# Mutating a minibinder against ATP synthase subunit delta

The target was ATP synthase subunit delta from Gammaproteobacteria.

Target sequence: MERWSEMLRLFRAVVSDPAMAEIIANPRVERTKLIELISNIGGKTFAKTTHNFLKVLVYHGRLTLVPEIAELFEEQRRDEEGKARVEVVSAFKLSPTHADAIAQAMTKRLDREVDLTIRIDKSIIGGVIVRAGDLVIDASLRGRLQQLAQELS

Starting binder sequence: NHEEDEKEEKEIISLLAKMDLEETEKMLKKLKKELKRNKGDKRKMAMIKRKIMMAEGKMRIYRKMAAQ

Structure prediction before any mutation:
Amino acid sequence: MERWSEMLRLFRAVVSDPAMAEIIANPRVERTKLIELISNIGGKTFAKTTHNFLKVLVYHGRLTLVPEIAELFEEQRRDEEGKARVEVVSAFKLSPTHADAIAQAMTKRLDREVDLTIRIDKSIIGGVIVRAGDLVIDASLRGRLQQLAQELS
Amino acid sequence: NHEEDEKEEKEIISLLAKMDLEETEKMLKKLKKELKRNKGDKRKMAMIKRKIMMAEGKMRIYRKMAAQ
Repeated sequence: MERWSEMLRLFRAVVSDPAMAEIIANPRVERTKLIELISNIGGKTFAKTTHNFLKVLVYHGRLTLVPEIAELFEEQRRDEEGKARVEVVSAFKLSPTHADAIAQAMTKRLDREVDLTIRIDKSIIGGVIVRAGDLVIDASLRGRLQQLAQELS
Repeated sequence: NHEEDEKEEKEIISLLAKMDLEETEKMLKKLKKELKRNKGDKRKMAMIKRKIMMAEGKMRIYRKMAAQ
């Protein structure tokens, strides 16, 4: 994700430069020379996949779409980074209906969309533990037995 | 705010406890059927009876958690 962000920022800067825009629009500039010029500007930031992507854009005449492509990529990155990571540890297999109910409850609790990861762990004896960062909601039998043991001390 | 957070956490604990209760009720039904199928096998019957007792204990705990 961050490597693609850097690549797209470079391509955006290049296509936005007035001198480069004239070169890109000029039908007398060979596509292989255009690819070579932009690759040289990119230097060490160009991986093989970056070079291949540049070729596709140039040969299909889509290099001028880079600003729009970069904006769409950043929007998707912001959406993915906006989701809360929620780990669910369960003593039993959760149904899709159970998973949806947990996701909805945690979406409400965290005020953002959630990305659930479910893990089975028999060591909690029974029940479910839900973890999101520093938030821990322990509905496990192990947790309840520990709570009861403290109350009896 | 802390009051709303505590209320939401209790609601989530209740939701999770209800899921456990449903699963434990299903397991208890299966265990009772298994017990009838194994009449005459004293060792298997004793093992199944222990599992039933554990499931019933879990149900008591989950009902309390779901009611809070």

All structures and binding effects described here were predicted by computation, not measured.

## Glu8 to Trp and Ile12 to Tyr

In the binder's first helix, Glu8 formed a salt bridge with target Arg109, while Ile12 lay against target Arg109 and Ile137. The two mutations gave a much worse predicted binder, which could not be placed reliably on the target. The rings may have crowded this site, and the salt bridge was no longer possible. The starting design was kept.

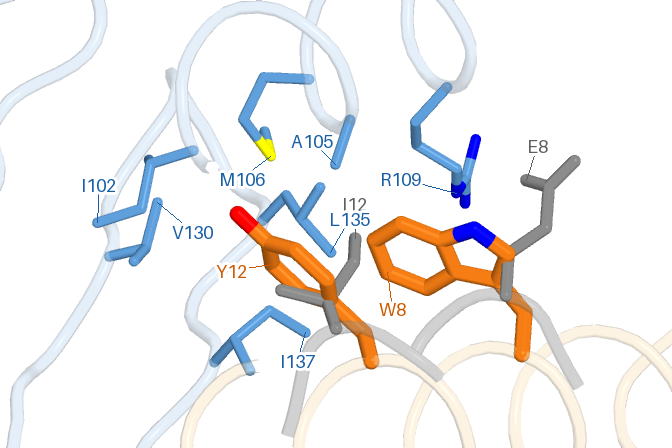
Ile12 to Tyr and Glu8 to Trp, with old side chains gray, new ones orange and target residues, including Arg109 and Ile137, blue. Here and below, any dashes link polar atoms that lie close in one sampled model; the text goes by what most predictions agree on, which may be fewer bonds.

## Ile13 to Tyr and Tyr62 to Phe

Binder Ile13 touched target Ile137, and Tyr62, in the second helix, hydrogen-bonded to the backbone of target Gly127. This candidate performed better in the prediction than the starting design. Tyr13 spanned target Ile137, Asp138 and Ala139, while Phe62 rested on target Gly126, Gly127 and Leu141. Broader packing apparently outweighed the lost hydrogen bond. Both mutations were carried forward.

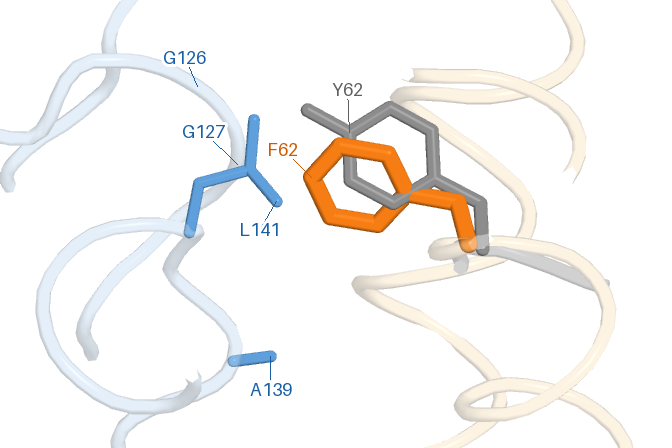
Tyr62 to Phe beside target Gly126, Gly127 and Leu141.

## Tyr13 to Thr and Phe62 to Tyr

These mutations replaced the binder rings covering target Ile137 to Ala139 and the target's glycine loop. The computed result was a large loss relative to the best design so far. No dependable binding arrangement emerged. Threonine was perhaps too short to replace tyrosine, although the restored hydroxyl at position 62 may also have contributed.

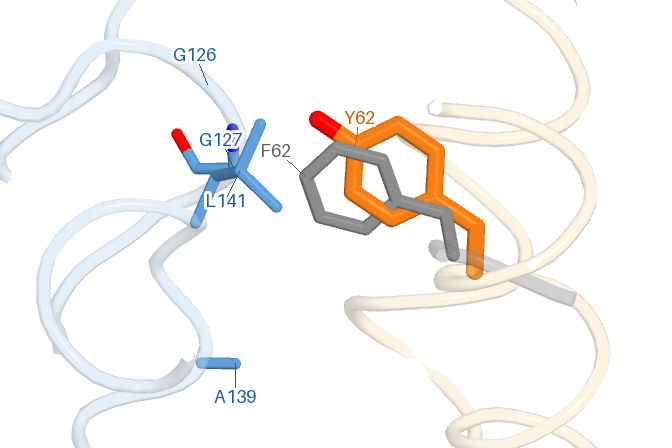
Phe62 to Tyr near target Gly126, Gly127 and Leu141.

## Ile61 to Asp and Met65 to Glu

In the binder's second helix, Ile61 touched target Leu141, and Met65 met target Ala139 and Arg144. The variant was predicted to perform far worse than the best design so far. Glu65 formed a salt bridge with Arg144, but Asp61 made no lasting contact and binder Phe62 left the glycines. The charge pair probably could not repay the lost nonpolar packing.

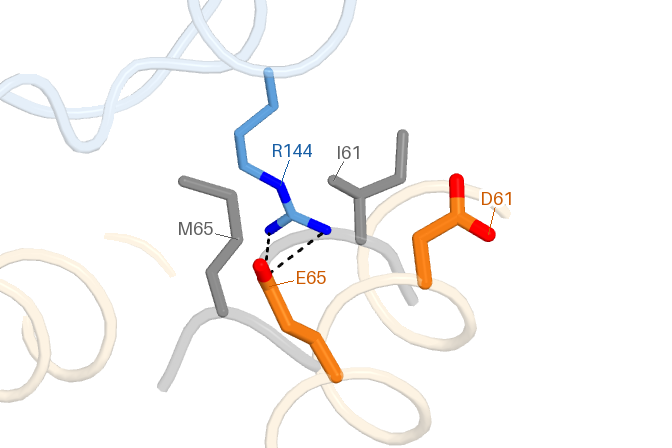
Met65 to Glu and Ile61 to Asp with target Arg144, the old binder overlaid on the new pose.

## Leu15 to Met and Asp20 to Gly

Binder Leu15 touched target Ala101, while Asp20 lay against target Phe92 and Gly127, hydrogen-bonding to the latter's backbone. The net effect was greatly improved predicted binding. Met15 reached target Ala101, Ile102 and Ala105, Gly20 only grazed the target, and binder Leu16 gained target Ile137. Flexible methionine may have fitted the target helix better, and glycine may have avoided burying a charge. Both were carried forward, their separate contributions unknown.

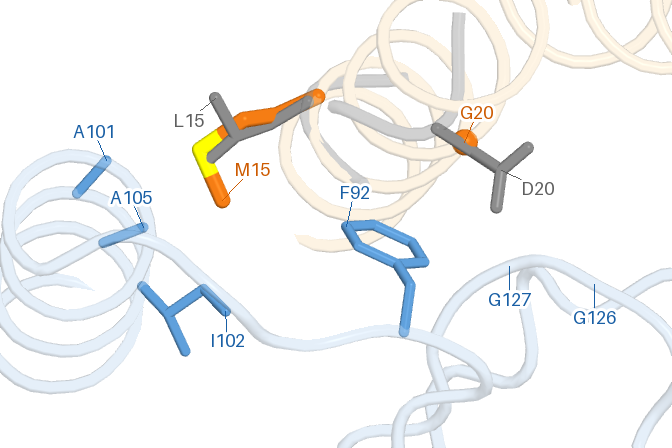
Leu15 to Met and Asp20 to Gly with target Phe92, Ala101, Ile102, Ala105 and Gly127.

## Glu23 to Ile and Ile61 to Leu

Binder Glu23 rested on target Phe92, and Ile61 on target Leu141 and Arg144. Modelled binding after these mutations was worse than that of the best design so far. Ile23 added target His98, Leu61 exchanged Arg144 for target Leu145, and binder Leu16 lost target Ile137. The altered shapes may have shifted the central packing.

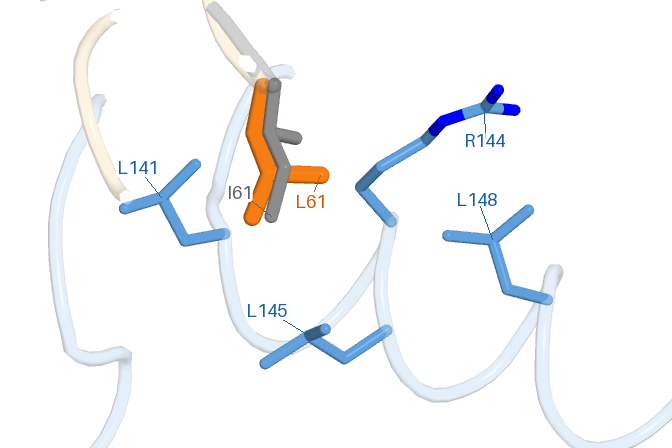
Ile61 to Leu among target Leu141, Arg144 and Leu145.

## Met15 to Trp and Phe62 to Trp

Binder Met15 lay along the target helix at Ala101, Ile102 and Ala105, and Phe62 covered the target's glycines and Leu141. Two tryptophans made a far worse predicted binder, with no trustworthy placement. At least one site probably lacked room for so large a ring.

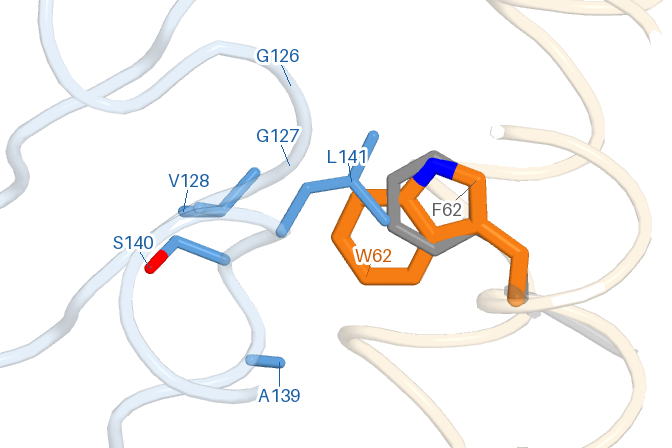
Phe62 to Trp, overlaid on the earlier design's pose, near target Gly126, Gly127 and Leu141.

## Leu16 to Phe and Glu22 to Gln

Binder Leu16 nestled among target Ile102, Val128, Val130, Ile137 and Ala139, and Glu22 hydrogen-bonded to target His98. In the model, this variant performed worse than the best design so far. Gln22 kept the bond, but Phe16 lost Ala139, and binder Met15 lost target Ile102 and Ala105. The ring plausibly pushed its neighbour away from the target.

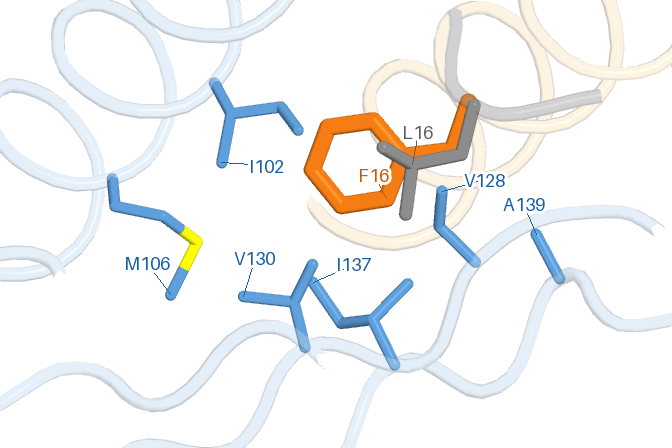
Leu16 to Phe among target Ile102, Val128, Val130 and Ile137.

## Glu23 to Ala and Lys58 to Ile

Binder Glu23 touched target Phe92, and Lys58 touched target Leu141. The predicted result was a loss relative to the best design so far. Both replacements kept those partners, but binder Phe62 lost Leu141. Branched isoleucine may have disturbed the packing around that shared leucine.

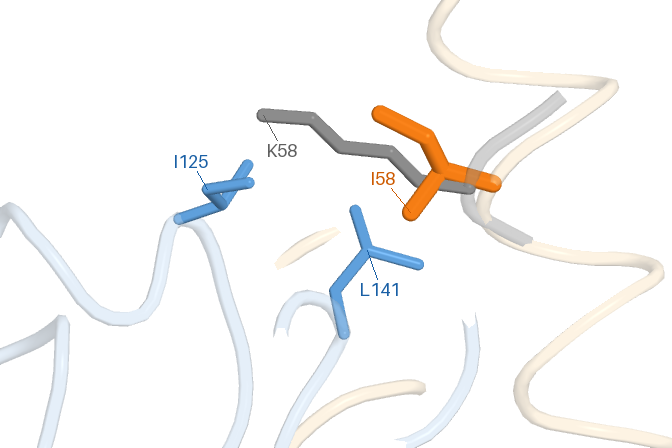
Lys58 to Ile beside target Ile125 and Leu141.

## Phe62 to His and Met65 to Gln

Binder Phe62 covered target Gly126, Gly127 and Leu141, while Met65 met target Ala139 and Arg144. The candidate was computed to perform far worse than the best design so far. His62 retained only Leu141, and Gln65 traded Ala139 for a hydrogen bond to the backbone of target Ser140. Polar groups again seemed poor substitutes for hydrophobic ones on this helix.

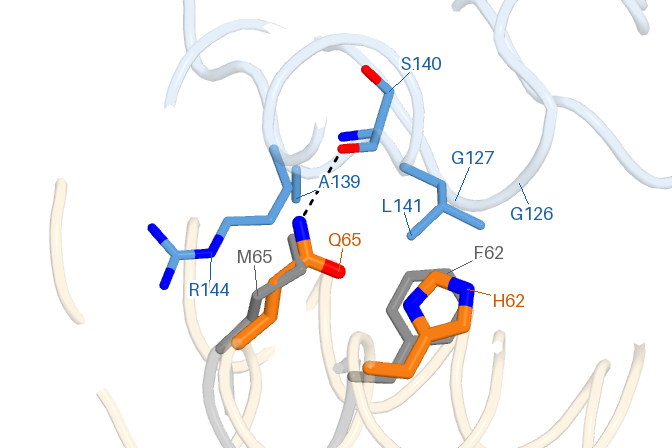
Met65 to Gln and Phe62 to His with target Gly127, Ser140, Leu141 and Arg144.

## Leu16 to Ile and Gly20 to Val

Binder Leu16 filled the target's hydrophobic pocket, and Gly20 skimmed target Phe92 and Gly127. The outcome was much poorer predicted binding. Ile16 reached only target Val128 and Ala139, while Val20 pressed on Phe92 and Gly127. Branching near the backbone at either position may have prevented close seating.

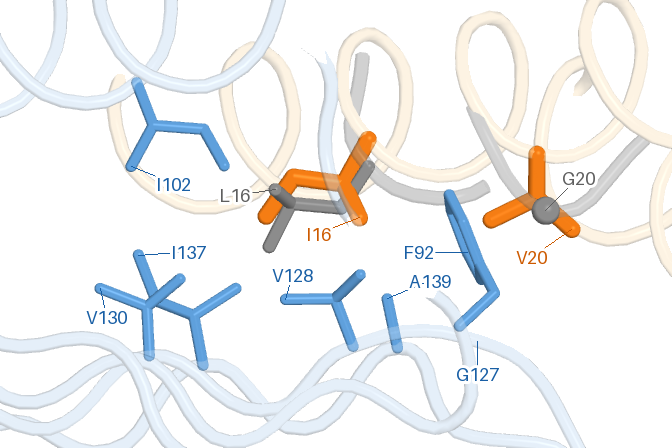
Leu16 to Ile and Gly20 to Val with target Phe92, Gly127, Val128 and Ala139.

## Ala17 to Leu and Glu23 to Asp

Binder Ala17 scarcely reached target Ala139, and Glu23 lay on target Phe92. Predicted binding afterwards was on par with that of the best design so far, which was retained. Leu17 packed against Ala139 and Asp23 kept Phe92. Binder Lys58 gained a hydrogen bond to the backbone of target Ile125, while binder Glu22 lost its own to target His98, so small effects may have cancelled.

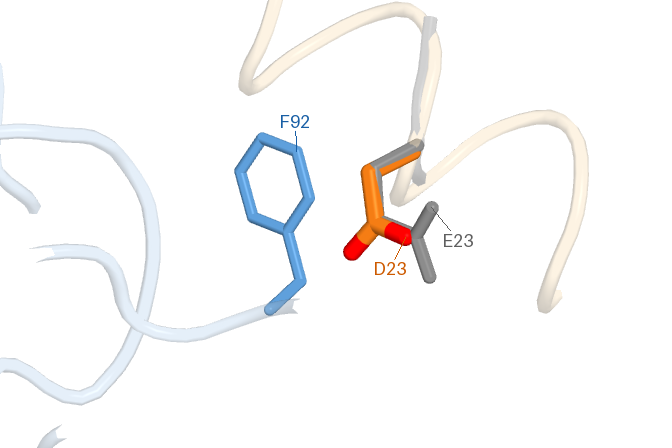
Glu23 to Asp beside target Phe92.

## Tyr13 to Ile and Glu22 to Lys

Binder Tyr13 spanned target Ile137 to Ala139, and Glu22 bonded to target His98. These mutations yielded a worse predicted binder. Ile13 touched only Ile137, Lys22 found no stable partner, and binder Leu16 also lost Ile137. Reduced coverage of the target strand was a likely cause, though the charge reversal could have mattered.

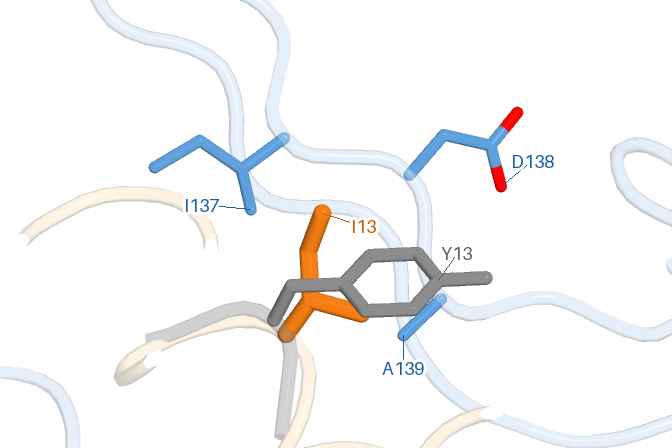
Tyr13 to Ile against target Ile137, Asp138 and Ala139.

## Ile61 to Trp and Phe62 to Tyr

Binder Ile61 contacted target Leu141 and Arg144, beside Phe62 on the target's glycine loop. The modelled variant performed worse than the best design so far. Both positions kept their partners, and binder Tyr62 and Lys58 gained hydrogen bonds to the target backbone, but binder Leu16 lost target Ile137. The contacts did not clearly explain the decline.

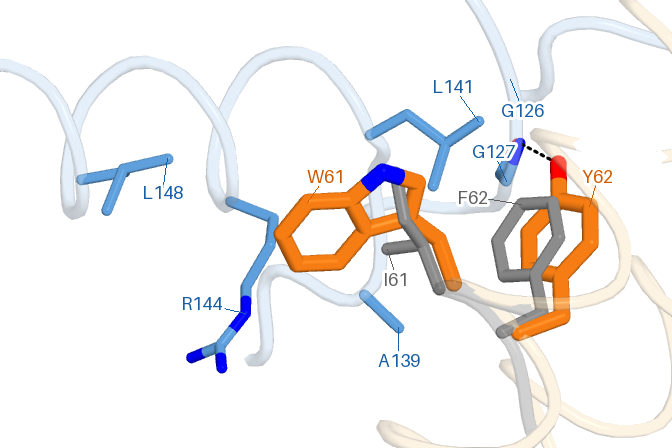
Phe62 to Tyr and Ile61 to Trp with target Gly127, Leu141 and Arg144.

## Glu8 to Trp and Tyr13 to Leu

Binder Glu8 leaned on target Arg109, and Tyr13 on target Ile137 to Ala139. The prediction showed a loss relative to the best design so far. Trp8 added target Lys108, but Leu13 missed target Asp138, and binder Glu9 no longer packed against Arg109. Leucine probably covered the strand less well than a flat ring did.

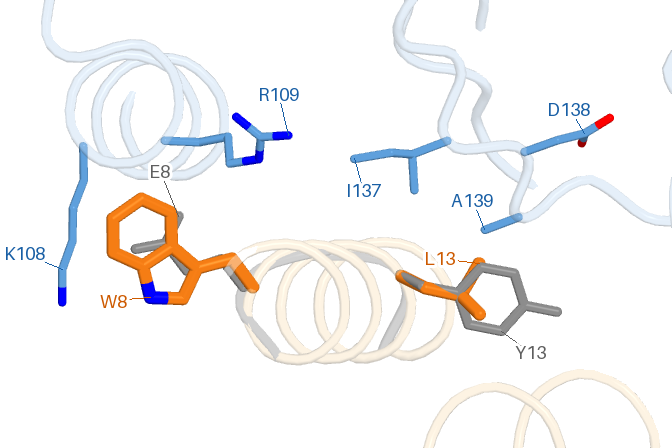
Tyr13 to Leu and Glu8 to Trp with target Lys108, Arg109, Ile137, Asp138 and Ala139.

## Glu9 to Asp and Glu22 to Asp

Binder Glu9 packed against target Leu135 and Arg109, forming a salt bridge with the arginine, and Glu22 bonded to target His98. The variant was predicted to perform on par with the best design so far, which was retained. Asp9 kept only the salt bridge, and Asp22 had no persistent contact, suggesting that the lost interactions mattered little.

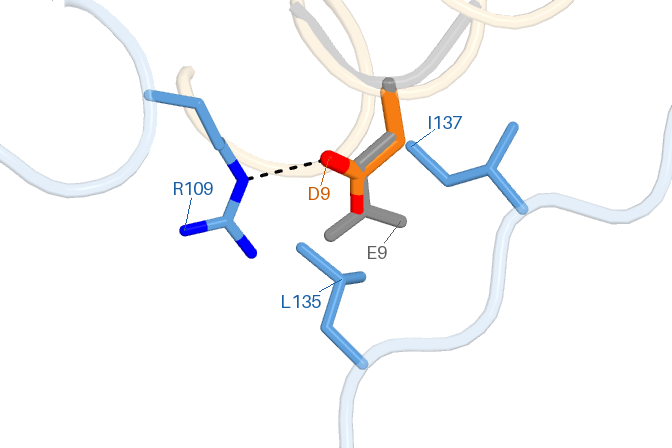
Glu9 to Asp near target Arg109, Leu135 and Ile137.

## Leu28 to Phe and Glu34 to Arg

Neither Leu28 nor Glu34, farther along the binder's first helix, consistently touched the target. Predicted binding was essentially unaffected. The replacements also stayed clear of the interface, which probably explained the result, and neither was kept.

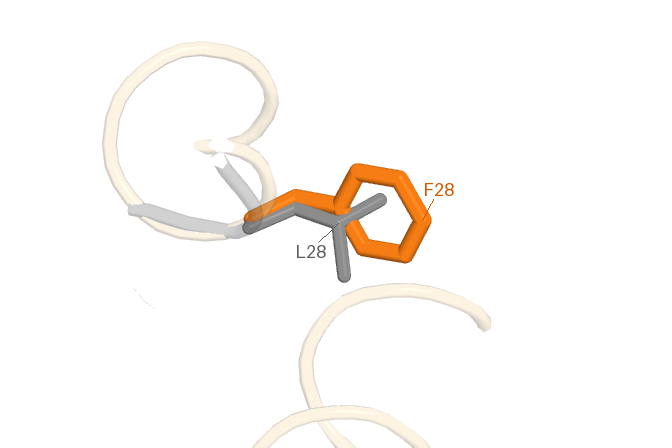
Leu28 to Phe, with no target residue near enough to draw.

## The final design and what the target favored

The best design overall carried Ile13 to Tyr, Leu15 to Met, Asp20 to Gly and Tyr62 to Phe. Its interface was confidently modelled, and its predicted binding was far better than at the start.

Final binder sequence: NHEEDEKEEKEIYSMLAKMGLEETEKMLKKLKKELKRNKGDKRKMAMIKRKIMMAEGKMRIFRKMAAQ

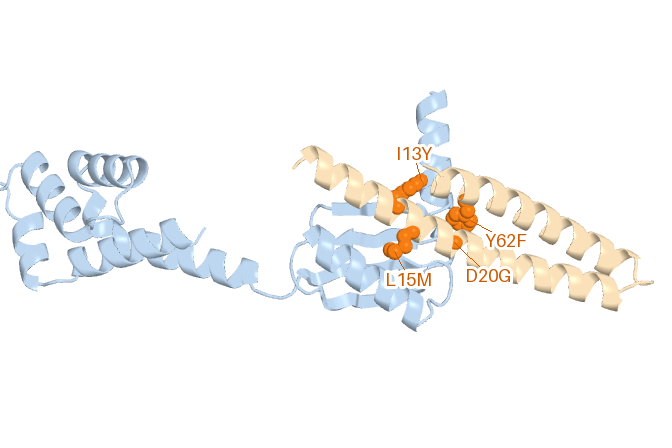
The final complex, with the target pale blue, the binder pale orange and side chains changed from the start as orange spheres.

Because mutations came in pairs, preferences at single positions remained inferences. On the binder's first helix, the predictions favored leucine at 16 in the hydrophobic pocket, tyrosine at 13 across the target strand, methionine at 15 along the target helix, isoleucine at 12 and glycine at 20. Either acidic residue served at 9, opposite target Arg109. On the second helix, they favored Phe62 over the target's glycine loop, with nonpolar Ile61 and Met65 near target Leu141 and Arg144.

The predictions argued against polar replacements at binder positions 61, 62 and 65, bulky rings at 12, 15 and 16, tryptophan at 62, smaller residues at 13, and branching near the backbone at 16 or 20. Above all, they favored closely fitted hydrophobic packing over added hydrogen bonds or salt bridges.